User: The target is a restriction alleviation protein of the Lar family.

Target sequence: MKLPVCPDCGLPPEFHWKNYTFGSCSGSLKCPNEHYRVQHSYWAGGKNKARHALEQKWAEAVNKIEVKNG

Starting antibody Fv: VH: EVQLQQSGPGLVKPSQTLSLTCAISGDSVTSSDSLWNWIRQSPSRGLEWLGRTYYRFRWQNDYAVSVKSRITINPDTSKNQFSLQLNSVTPEDTAVYYCARDKGDYTNDDDSELSVVWGQGTMVTVSS VL: QAVVTQPASVSGSPGQSITISCTGTSSDVEAFDFVSWYQQHPGKAPKLIIYEVNKRASGISYRFSGSKSGNTASLTISGLQAEDEANYYCSSWGDNNSFGGGTKVTVL

Co-folded model of the target and the binder:
Amino acid sequence: MKLPVCPDCGLPPEFHWKNYTFGSCSGSLKCPNEHYRVQHSYWAGGKNKARHALEQKWAEAVNKIEVKNG
Amino acid sequence: EVQLQQSGPGLVKPSQTLSLTCAISGDSVTSSDSLWNWIRQSPSRGLEWLGRTYYRFRWQNDYAVSVKSRITINPDTSKNQFSLQLNSVTPEDTAVYYCARDKGDYTNDDDSELSVVWGQGTMVTVSS
Amino acid sequence: QAVVTQPASVSGSPGQSITISCTGTSSDVEAFDFVSWYQQHPGKAPKLIIYEVNKRASGISYRFSGSKSGNTASLTISGLQAEDEANYYCSSWGDNNSFGGGTKVTVL
Repeated sequence: MKLPVCPDCGLPPEFHWKNYTFGSCSGSLKCPNEHYRVQHSYWAGGKNKARHALEQKWAEAVNKIEVKNG
Repeated sequence: EVQLQQSGPGLVKPSQTLSLTCAISGDSVTSSDSLWNWIRQSPSRGLEWLGRTYYRFRWQNDYAVSVKSRITINPDTSKNQFSLQLNSVTPEDTAVYYCARDKGDYTNDDDSELSVVWGQGTMVTVSS
Repeated sequence: QAVVTQPASVSGSPGQSITISCTGTSSDVEAFDFVSWYQQHPGKAPKLIIYEVNKRASGISYRFSGSKSGNTASLTISGLQAEDEANYYCSSWGDNNSFGGGTKVTVL
């Protein structure tokens, strides 16, 4: 899915991935200037599903902002 | 330096609730970088991860399937602690219980490192 | 039950290299990207030594290294020293709380 850019700065969002031990992982998708951010926690081995969930959360968040401002 | 100090009774009767507390120094229980875990160890079952609590926009919990119906892990932000409650205990719950802080590693940052800090352990015996 | 299997014991002489295996019964290869290794001396809490198969935790000697092939992860201790005598546990994602049964390392 092609991700919409940040409505505030026009930059594409970037993925950030963090691993823990005991099976926990976290991902986020945010613009480089941190205007907007979405987050998703997942179990180890679930990164592909988490990527898709983050992409959907980002697209929904941007759509709500653009509809409200538009 | 992060340190974890455990407290709680070492003897619990069957069918009662096991209750332990882990006090944190050098970090905050509300830190978004940290997960707050309970693990136990027994000769018959070995090491078992029981569950965790953590703050991500709101408090969240993950529990091991084997104990999910009996376990509660709660933060106490005013005392900078987190607790374990395990209901309806049996002798199979006899173990050394550890709290542990897990600080994550960013996968695209070569300077980032995963670290785990453990409490001192609490031997809990479930016996009549 | 443990999802992963370790040998009960491994021994070696000072200066030698030893390897401890951690074998999963699951066909989920992705779960083996998250193998960790813990060292535990008697009466002490476990200590993380290796995470994500081959990354050393902070302060861990280069004598400790990790690898995997298929469903088997391995911890190698080179230049074996007396203080390496301990129990070693692997953990994997398997079912979110899977630790191996532990391997006692004896330094001869």

Expert: All structures and binding effects here are model predictions, with no experiment behind them. Numbering is sequential along each chain; H: and L: mark heavy and light chain residues, and target residues have no prefix.

User: What happens with arginine in place of H:Ser32, leucine in place of H:Arg56 and phenylalanine in place of H:Asp102?

Expert: This mutant ranks far worse than the starting design and has no reliable pose. Originally, H:Arg56 hydrogen-bonds to Tyr20, Ser26 and Ser41, and H:Asp102 to the Thr21 backbone. Hydrophobic side chains cannot supply those bonds, which may explain the drop.

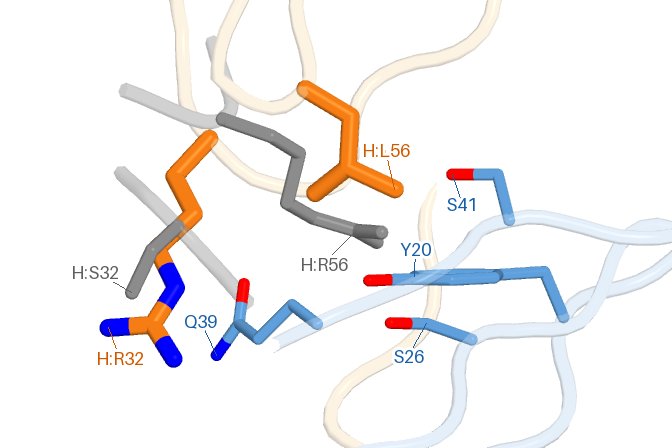
Leucine replacing H:Arg56 and arginine replacing H:Ser32 near Tyr20, Ser26, Gln39 and Ser41, with old side chains gray, new ones orange and target residues blue. The close-ups each come from a single predicted structure, whose polar contacts are dashed; a bond that most other predictions lack is treated as absent in the text.

User: How about isoleucine in place of H:Asp33, arginine in place of H:Tyr54 and glutamate in place of H:Asp102?

Expert: The calculation disfavors them. The pose is uncertain, but isoleucine cannot keep the salt bridge between H:Asp33 and Lys18, a plausible cost.

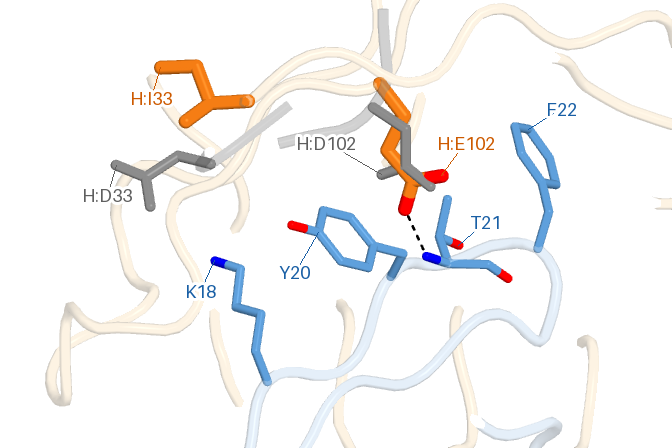
Glutamate replacing H:Asp102 and isoleucine replacing H:Asp33, with Lys18, Tyr20, Thr21 and Phe22.

User: Asparagine in place of H:Tyr54, tryptophan in place of L:Phe34 and alanine in place of L:Ser36?

Expert: That mutant underperforms in silico, with no dependable pose. L:Phe34 rests against Asn19, Cys25 and Ala44, where a larger ring may fit poorly. The other two original residues only graze the target.

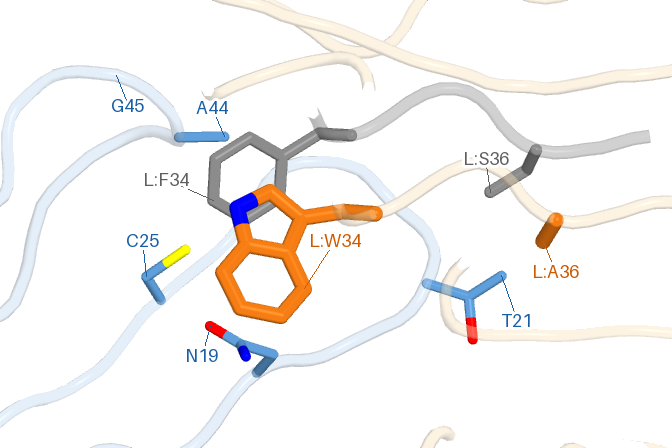
Tryptophan replacing L:Phe34 and alanine replacing L:Ser36, with Asn19, Thr21, Cys25 and Ala44.

User: And alanine in place of H:Leu35, valine in place of H:Leu114 and threonine in place of H:Val116?

Expert: They are predicted to be harmful. The original side chains together cover Tyr20, Thr21 and Phe22. Trimming that cover may loosen the fit, though the mutant's placement is unresolved.

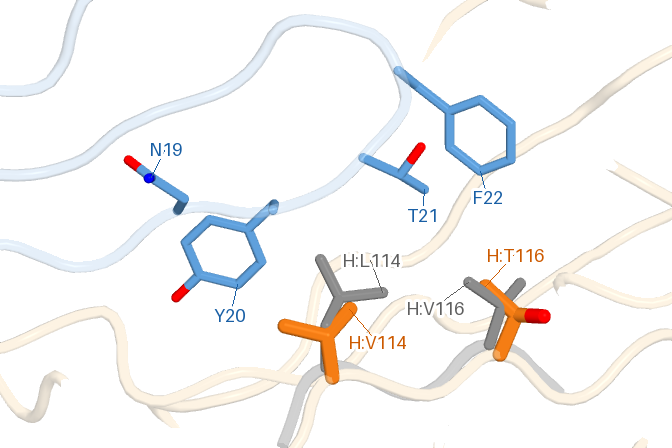
Valine replacing H:Leu114 and threonine replacing H:Val116, laid onto the earlier design's pose near Tyr20, Thr21 and Phe22.

User: What about aspartate in place of H:Leu35, glutamate in place of H:Thr107 and serine in place of L:Asp95?

Expert: This mutant ranks better and becomes the current lead. H:Asp35 keeps the Tyr20 contact and adds a hydrogen bond to Ser24. In CDR-H3, H:Glu107 preserves the backbone pairing with Trp17 while gaining a hydrogen bond to Asn19 and a salt bridge with Lys47. These additions probably outweigh L:Glu52 losing Asn19. Neither residue at L:95 makes steady contact.

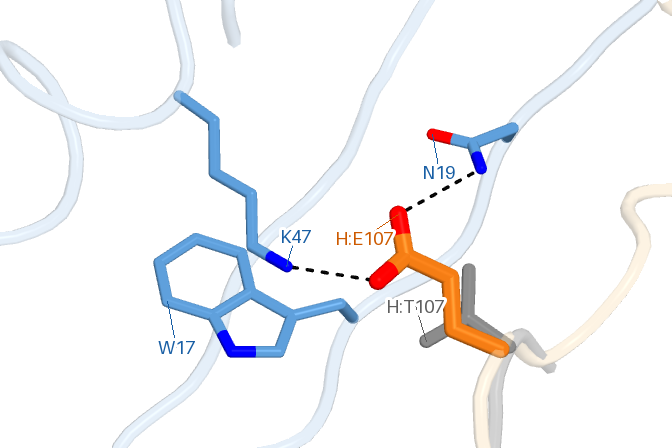
Glutamate replacing H:Thr107, with Trp17, Asn19 and Lys47.

User: On that lead, isoleucine in place of H:Arg56, glycine in place of H:Asp102 and tyrosine in place of H:Asp105?

Expert: The combination is disfavored by the calculation. H:Ile56 still touches Gln39 but loses Tyr20, and H:Gly102 gives up hydrogen bonds to Thr21 and Phe22. H:Tyr105 adds packing against Asn19, apparently too little to compensate.

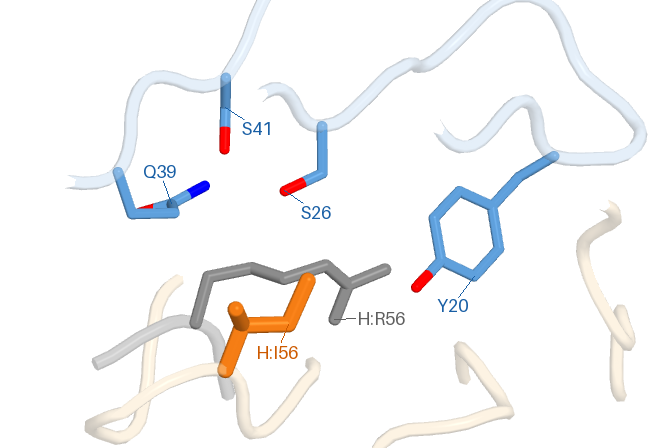
Isoleucine replacing H:Arg56, with Tyr20, Ser26, Gln39 and Ser41.

User: Leucine in place of H:Gly104, alanine in place of H:Asp105 and tyrosine in place of L:Phe34?

Expert: These rank far below the current lead, and no trustworthy pose emerges. H:Gly104 adjoins the backbone bond from H:105 to Asn19, so a side chain there might distort the loop.

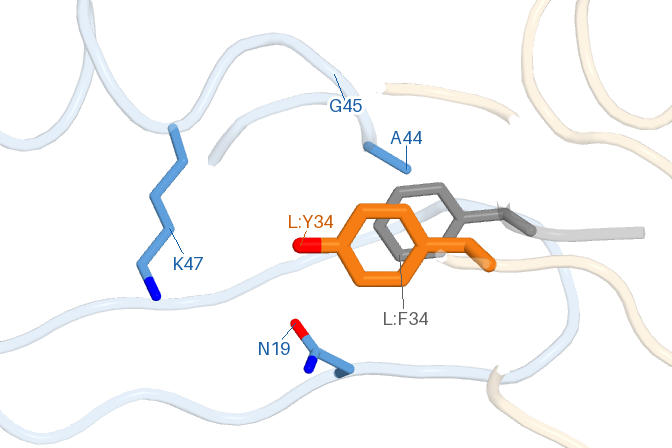
Tyrosine replacing L:Phe34, with Asn19, Ala44, Gly45 and Lys47.

User: Tyrosine in place of H:Phe57, threonine in place of H:Leu114 and isoleucine in place of L:Phe34?

Expert: The mutant underperforms in silico. H:Tyr57 adds a hydrogen bond to Arg37, H:Thr114 trades packing on Tyr20 and Thr21 for a bond to Thr21, and L:Ile34 still meets Asn19 and Ala44. Losses elsewhere may matter more: H:Ser32 lets go of Tyr20, H:Tyr54 of Ser41, and H:Arg56 of Gln39.

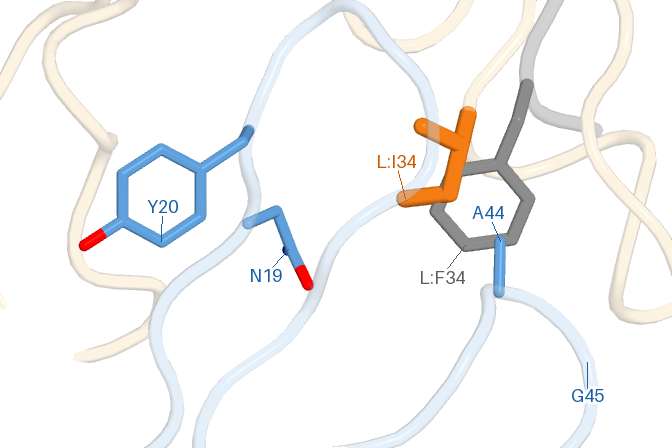
Isoleucine replacing L:Phe34, with Asn19, Tyr20, Ala44 and Gly45.

User: How do asparagine in place of H:Ser32, tryptophan in place of L:Phe34 and valine in place of L:Ser36 fare?

Expert: They rank worse. Both new light chain residues reach Thr21, tryptophan through a hydrogen bond to its backbone. However, H:32 loses its backbone bond to Tyr20, and the CDR-H2 contacts with Ser41 and Gln39 slip again, perhaps outweighing the gains.

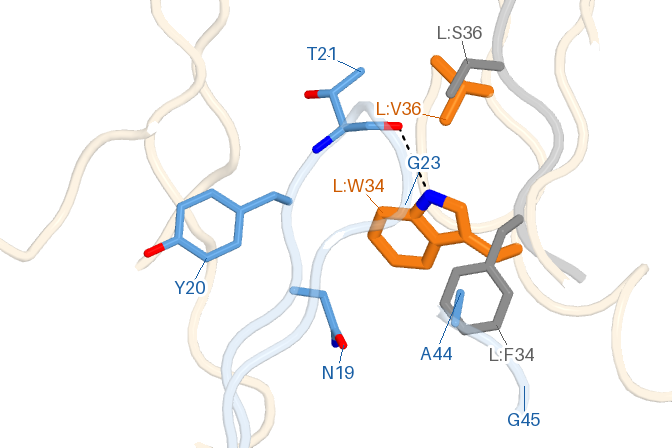
Tryptophan replacing L:Phe34 and valine replacing L:Ser36, with Asn19, Tyr20, Thr21 and Ala44.

User: Tyrosine in place of H:Arg52, tryptophan in place of H:Tyr106 and leucine in place of H:Asn108?

Expert: The calculation strongly disfavors this mutant and leaves its pose unsettled. In the current lead, H:Arg52 hydrogen-bonds to the Phe22 backbone and H:Tyr106 to Lys18. The replacements may be unable to reproduce those bonds.

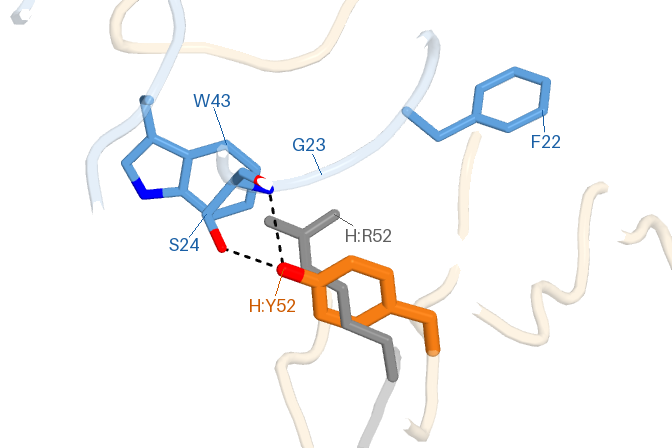
Tyrosine replacing H:Arg52, with Phe22, Gly23, Ser24 and Trp43.

User: Phenylalanine in place of H:Asp35, tyrosine in place of H:Phe57 and serine in place of H:Asp105?

Expert: Together they are predicted to be very harmful. H:Phe35 touches Tyr20 and Ser24 but cannot hydrogen-bond to the serine, and H:Arg52 shifts its bond from Phe22 to Ser24, suggesting that the ring disturbs this polar spot. H:Tyr57 bonds to Arg37 but loses its packing, while H:Ser105 keeps the Asn19 backbone bond.

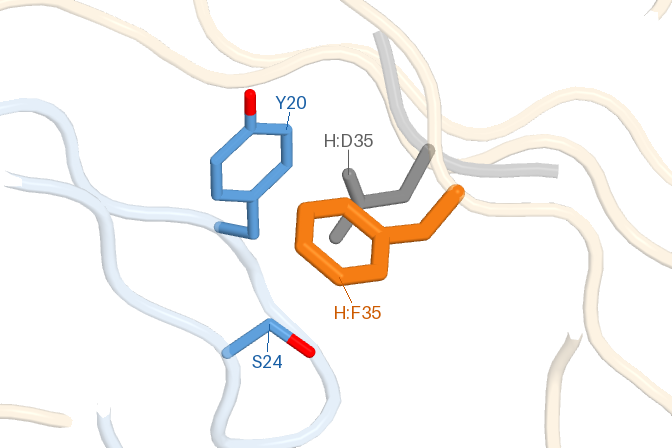
Phenylalanine replacing H:Asp35, with Tyr20 and Ser24.

User: Serine in place of H:Arg52, histidine in place of H:Val116 and methionine in place of L:Gly94?

Expert: This ranks below the current lead. H:His116 gains a hydrogen bond to Thr21, but neither H:Ser52 nor L:Met94 holds a steady contact. Serine is probably too short to reach Phe22 and Ser24 as arginine does.

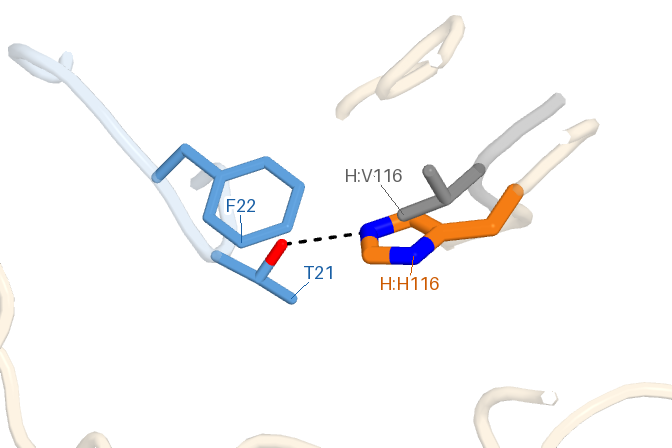
Histidine replacing H:Val116, with Thr21 and Phe22.

User: Serine in place of H:Phe57, glutamine in place of H:Gly104 and tyrosine in place of H:Asp105?

Expert: The mutant badly underperforms in silico and lacks a credible pose. It removes the ring lying against Arg37 and Gln39 and again replaces the CDR-H3 glycine. Either change could be responsible.

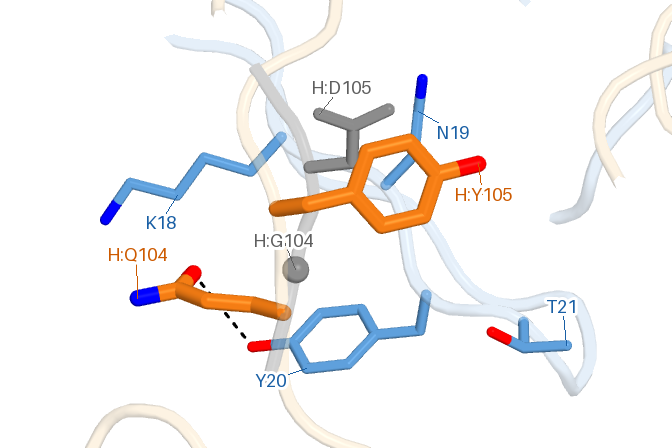
Tyrosine replacing H:Asp105 and glutamine replacing H:Gly104, with Lys18, Asn19, Tyr20 and Thr21.

User: Serine in place of H:Asp102, tyrosine in place of H:Asp105 and serine in place of L:Asn54?

Expert: The calculation favors this mutant, making it the current lead. H:Tyr105 keeps the backbone bond to Asn19 and adds packing there. H:Ser102 retains only the bond to the Thr21 backbone, and L:54 stays off the target. The contacts alone do not explain the gain; removing a charge from a crowded site might contribute.

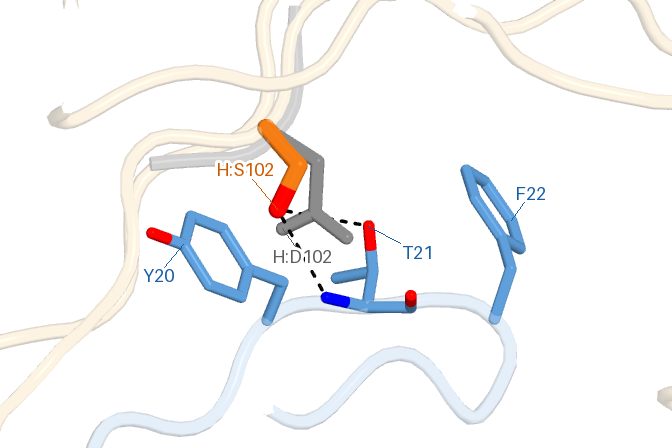
Serine replacing H:Asp102, with Tyr20, Thr21 and Phe22.

User: Glutamate in place of H:Leu114, arginine in place of L:Ala31 and aspartate in place of L:Trp93?

Expert: These are predicted to be helpful, and the mutant takes over as the current lead. H:Glu114 exchanges packing on Tyr20 and Thr21 for hydrogen bonds to both the backbone and side chain of Thr21. L:Asp93 touches Phe22, whereas tryptophan meets Gly23 and Ala44, and L:Arg31 makes no lasting contact. H:Asp33 also gains backbone bonds to Lys18 and Tyr20, so a richer polar network may underlie the improvement.

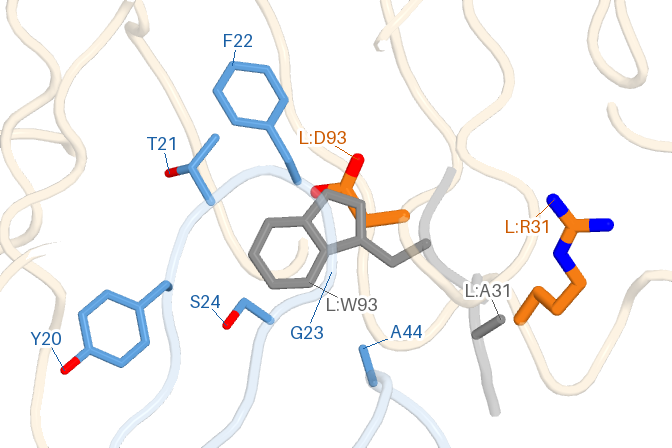
Aspartate replacing L:Trp93 and arginine replacing L:Ala31, with Thr21, Phe22, Gly23 and Ala44.

User: Leucine in place of H:Asp35, leucine in place of H:Arg52 and valine in place of L:Ser95?

Expert: That ranks far worse. H:Leu35 keeps Tyr20 but loses the Ser24 bond, H:Leu52 loses Phe22, Ser24 and Trp43, and L:Val95 drops serine's contact with Trp43. This patch seems to need polar partners.

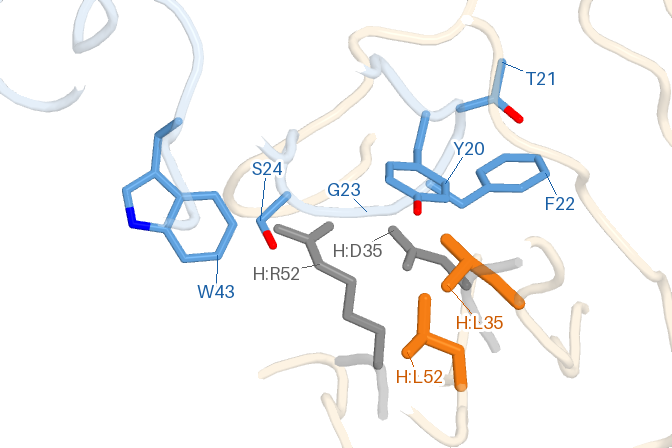
Leucine replacing both H:Arg52 and H:Asp35, with Tyr20, Phe22, Ser24 and Trp43.

User: Which design is best overall, and what does this target want?

Expert: The current lead, which combines the three favored sets of mutations, ranks far better than the start and has a confidently predicted interface.

Its sequence: VH: EVQLQQSGPGLVKPSQTLSLTCAISGDSVTSSDSDWNWIRQSPSRGLEWLGRTYYRFRWQNDYAVSVKSRITINPDTSKNQFSLQLNSVTPEDTAVYYCARSKGYYENDDDSEESVVWGQGTMVTVSS VL: QAVVTQPASVSGSPGQSITISCTGTSSDVERFDFVSWYQQHPGKAPKLIIYEVSKRASGISYRFSGSKSGNTASLTISGLQAEDEANYYCSSDGSNNSFGGGTKVTVL

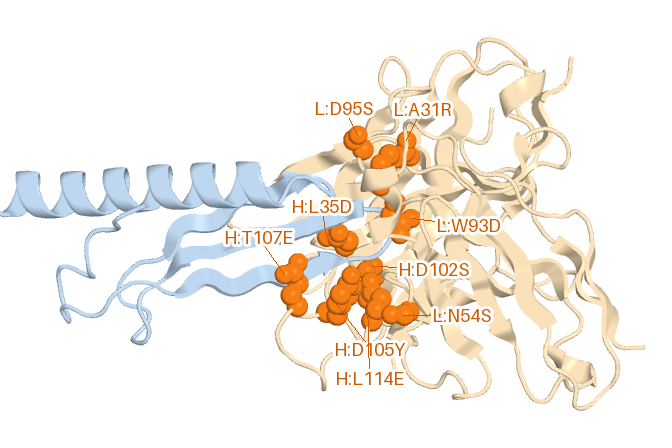
The whole final complex, with the target pale blue, the binder pale orange and side chains that differ from the start as orange spheres.

The predictions favor a largely hydrophobic pocket for Phe22, lined by H:Ile39, H:Trp49, H:Trp118 and L:Phe99, with polar partners nearby. These include aspartate at H:35 for Ser24, arginine at H:52 for the Phe22 backbone, arginine at H:56 for Tyr20, and serine at H:102 and glutamate at H:114 for Thr21. Acids at H:33 and H:107 meet Lys18 and Lys47. The CDR-H3 backbone pairs with Trp17 and Asn19, while rings at H:57, H:105 and H:106 cover Arg37, Asn19 and Lys18 respectively.

The calculation disfavors every mutant that replaces H:Arg52, H:Arg56, H:Phe57, H:Gly104 or L:Phe34, or puts a hydrophobic residue in place of H:Asp35, so those changes are the ones to avoid. Because mutations always come in threes here, each single-position preference remains an inference.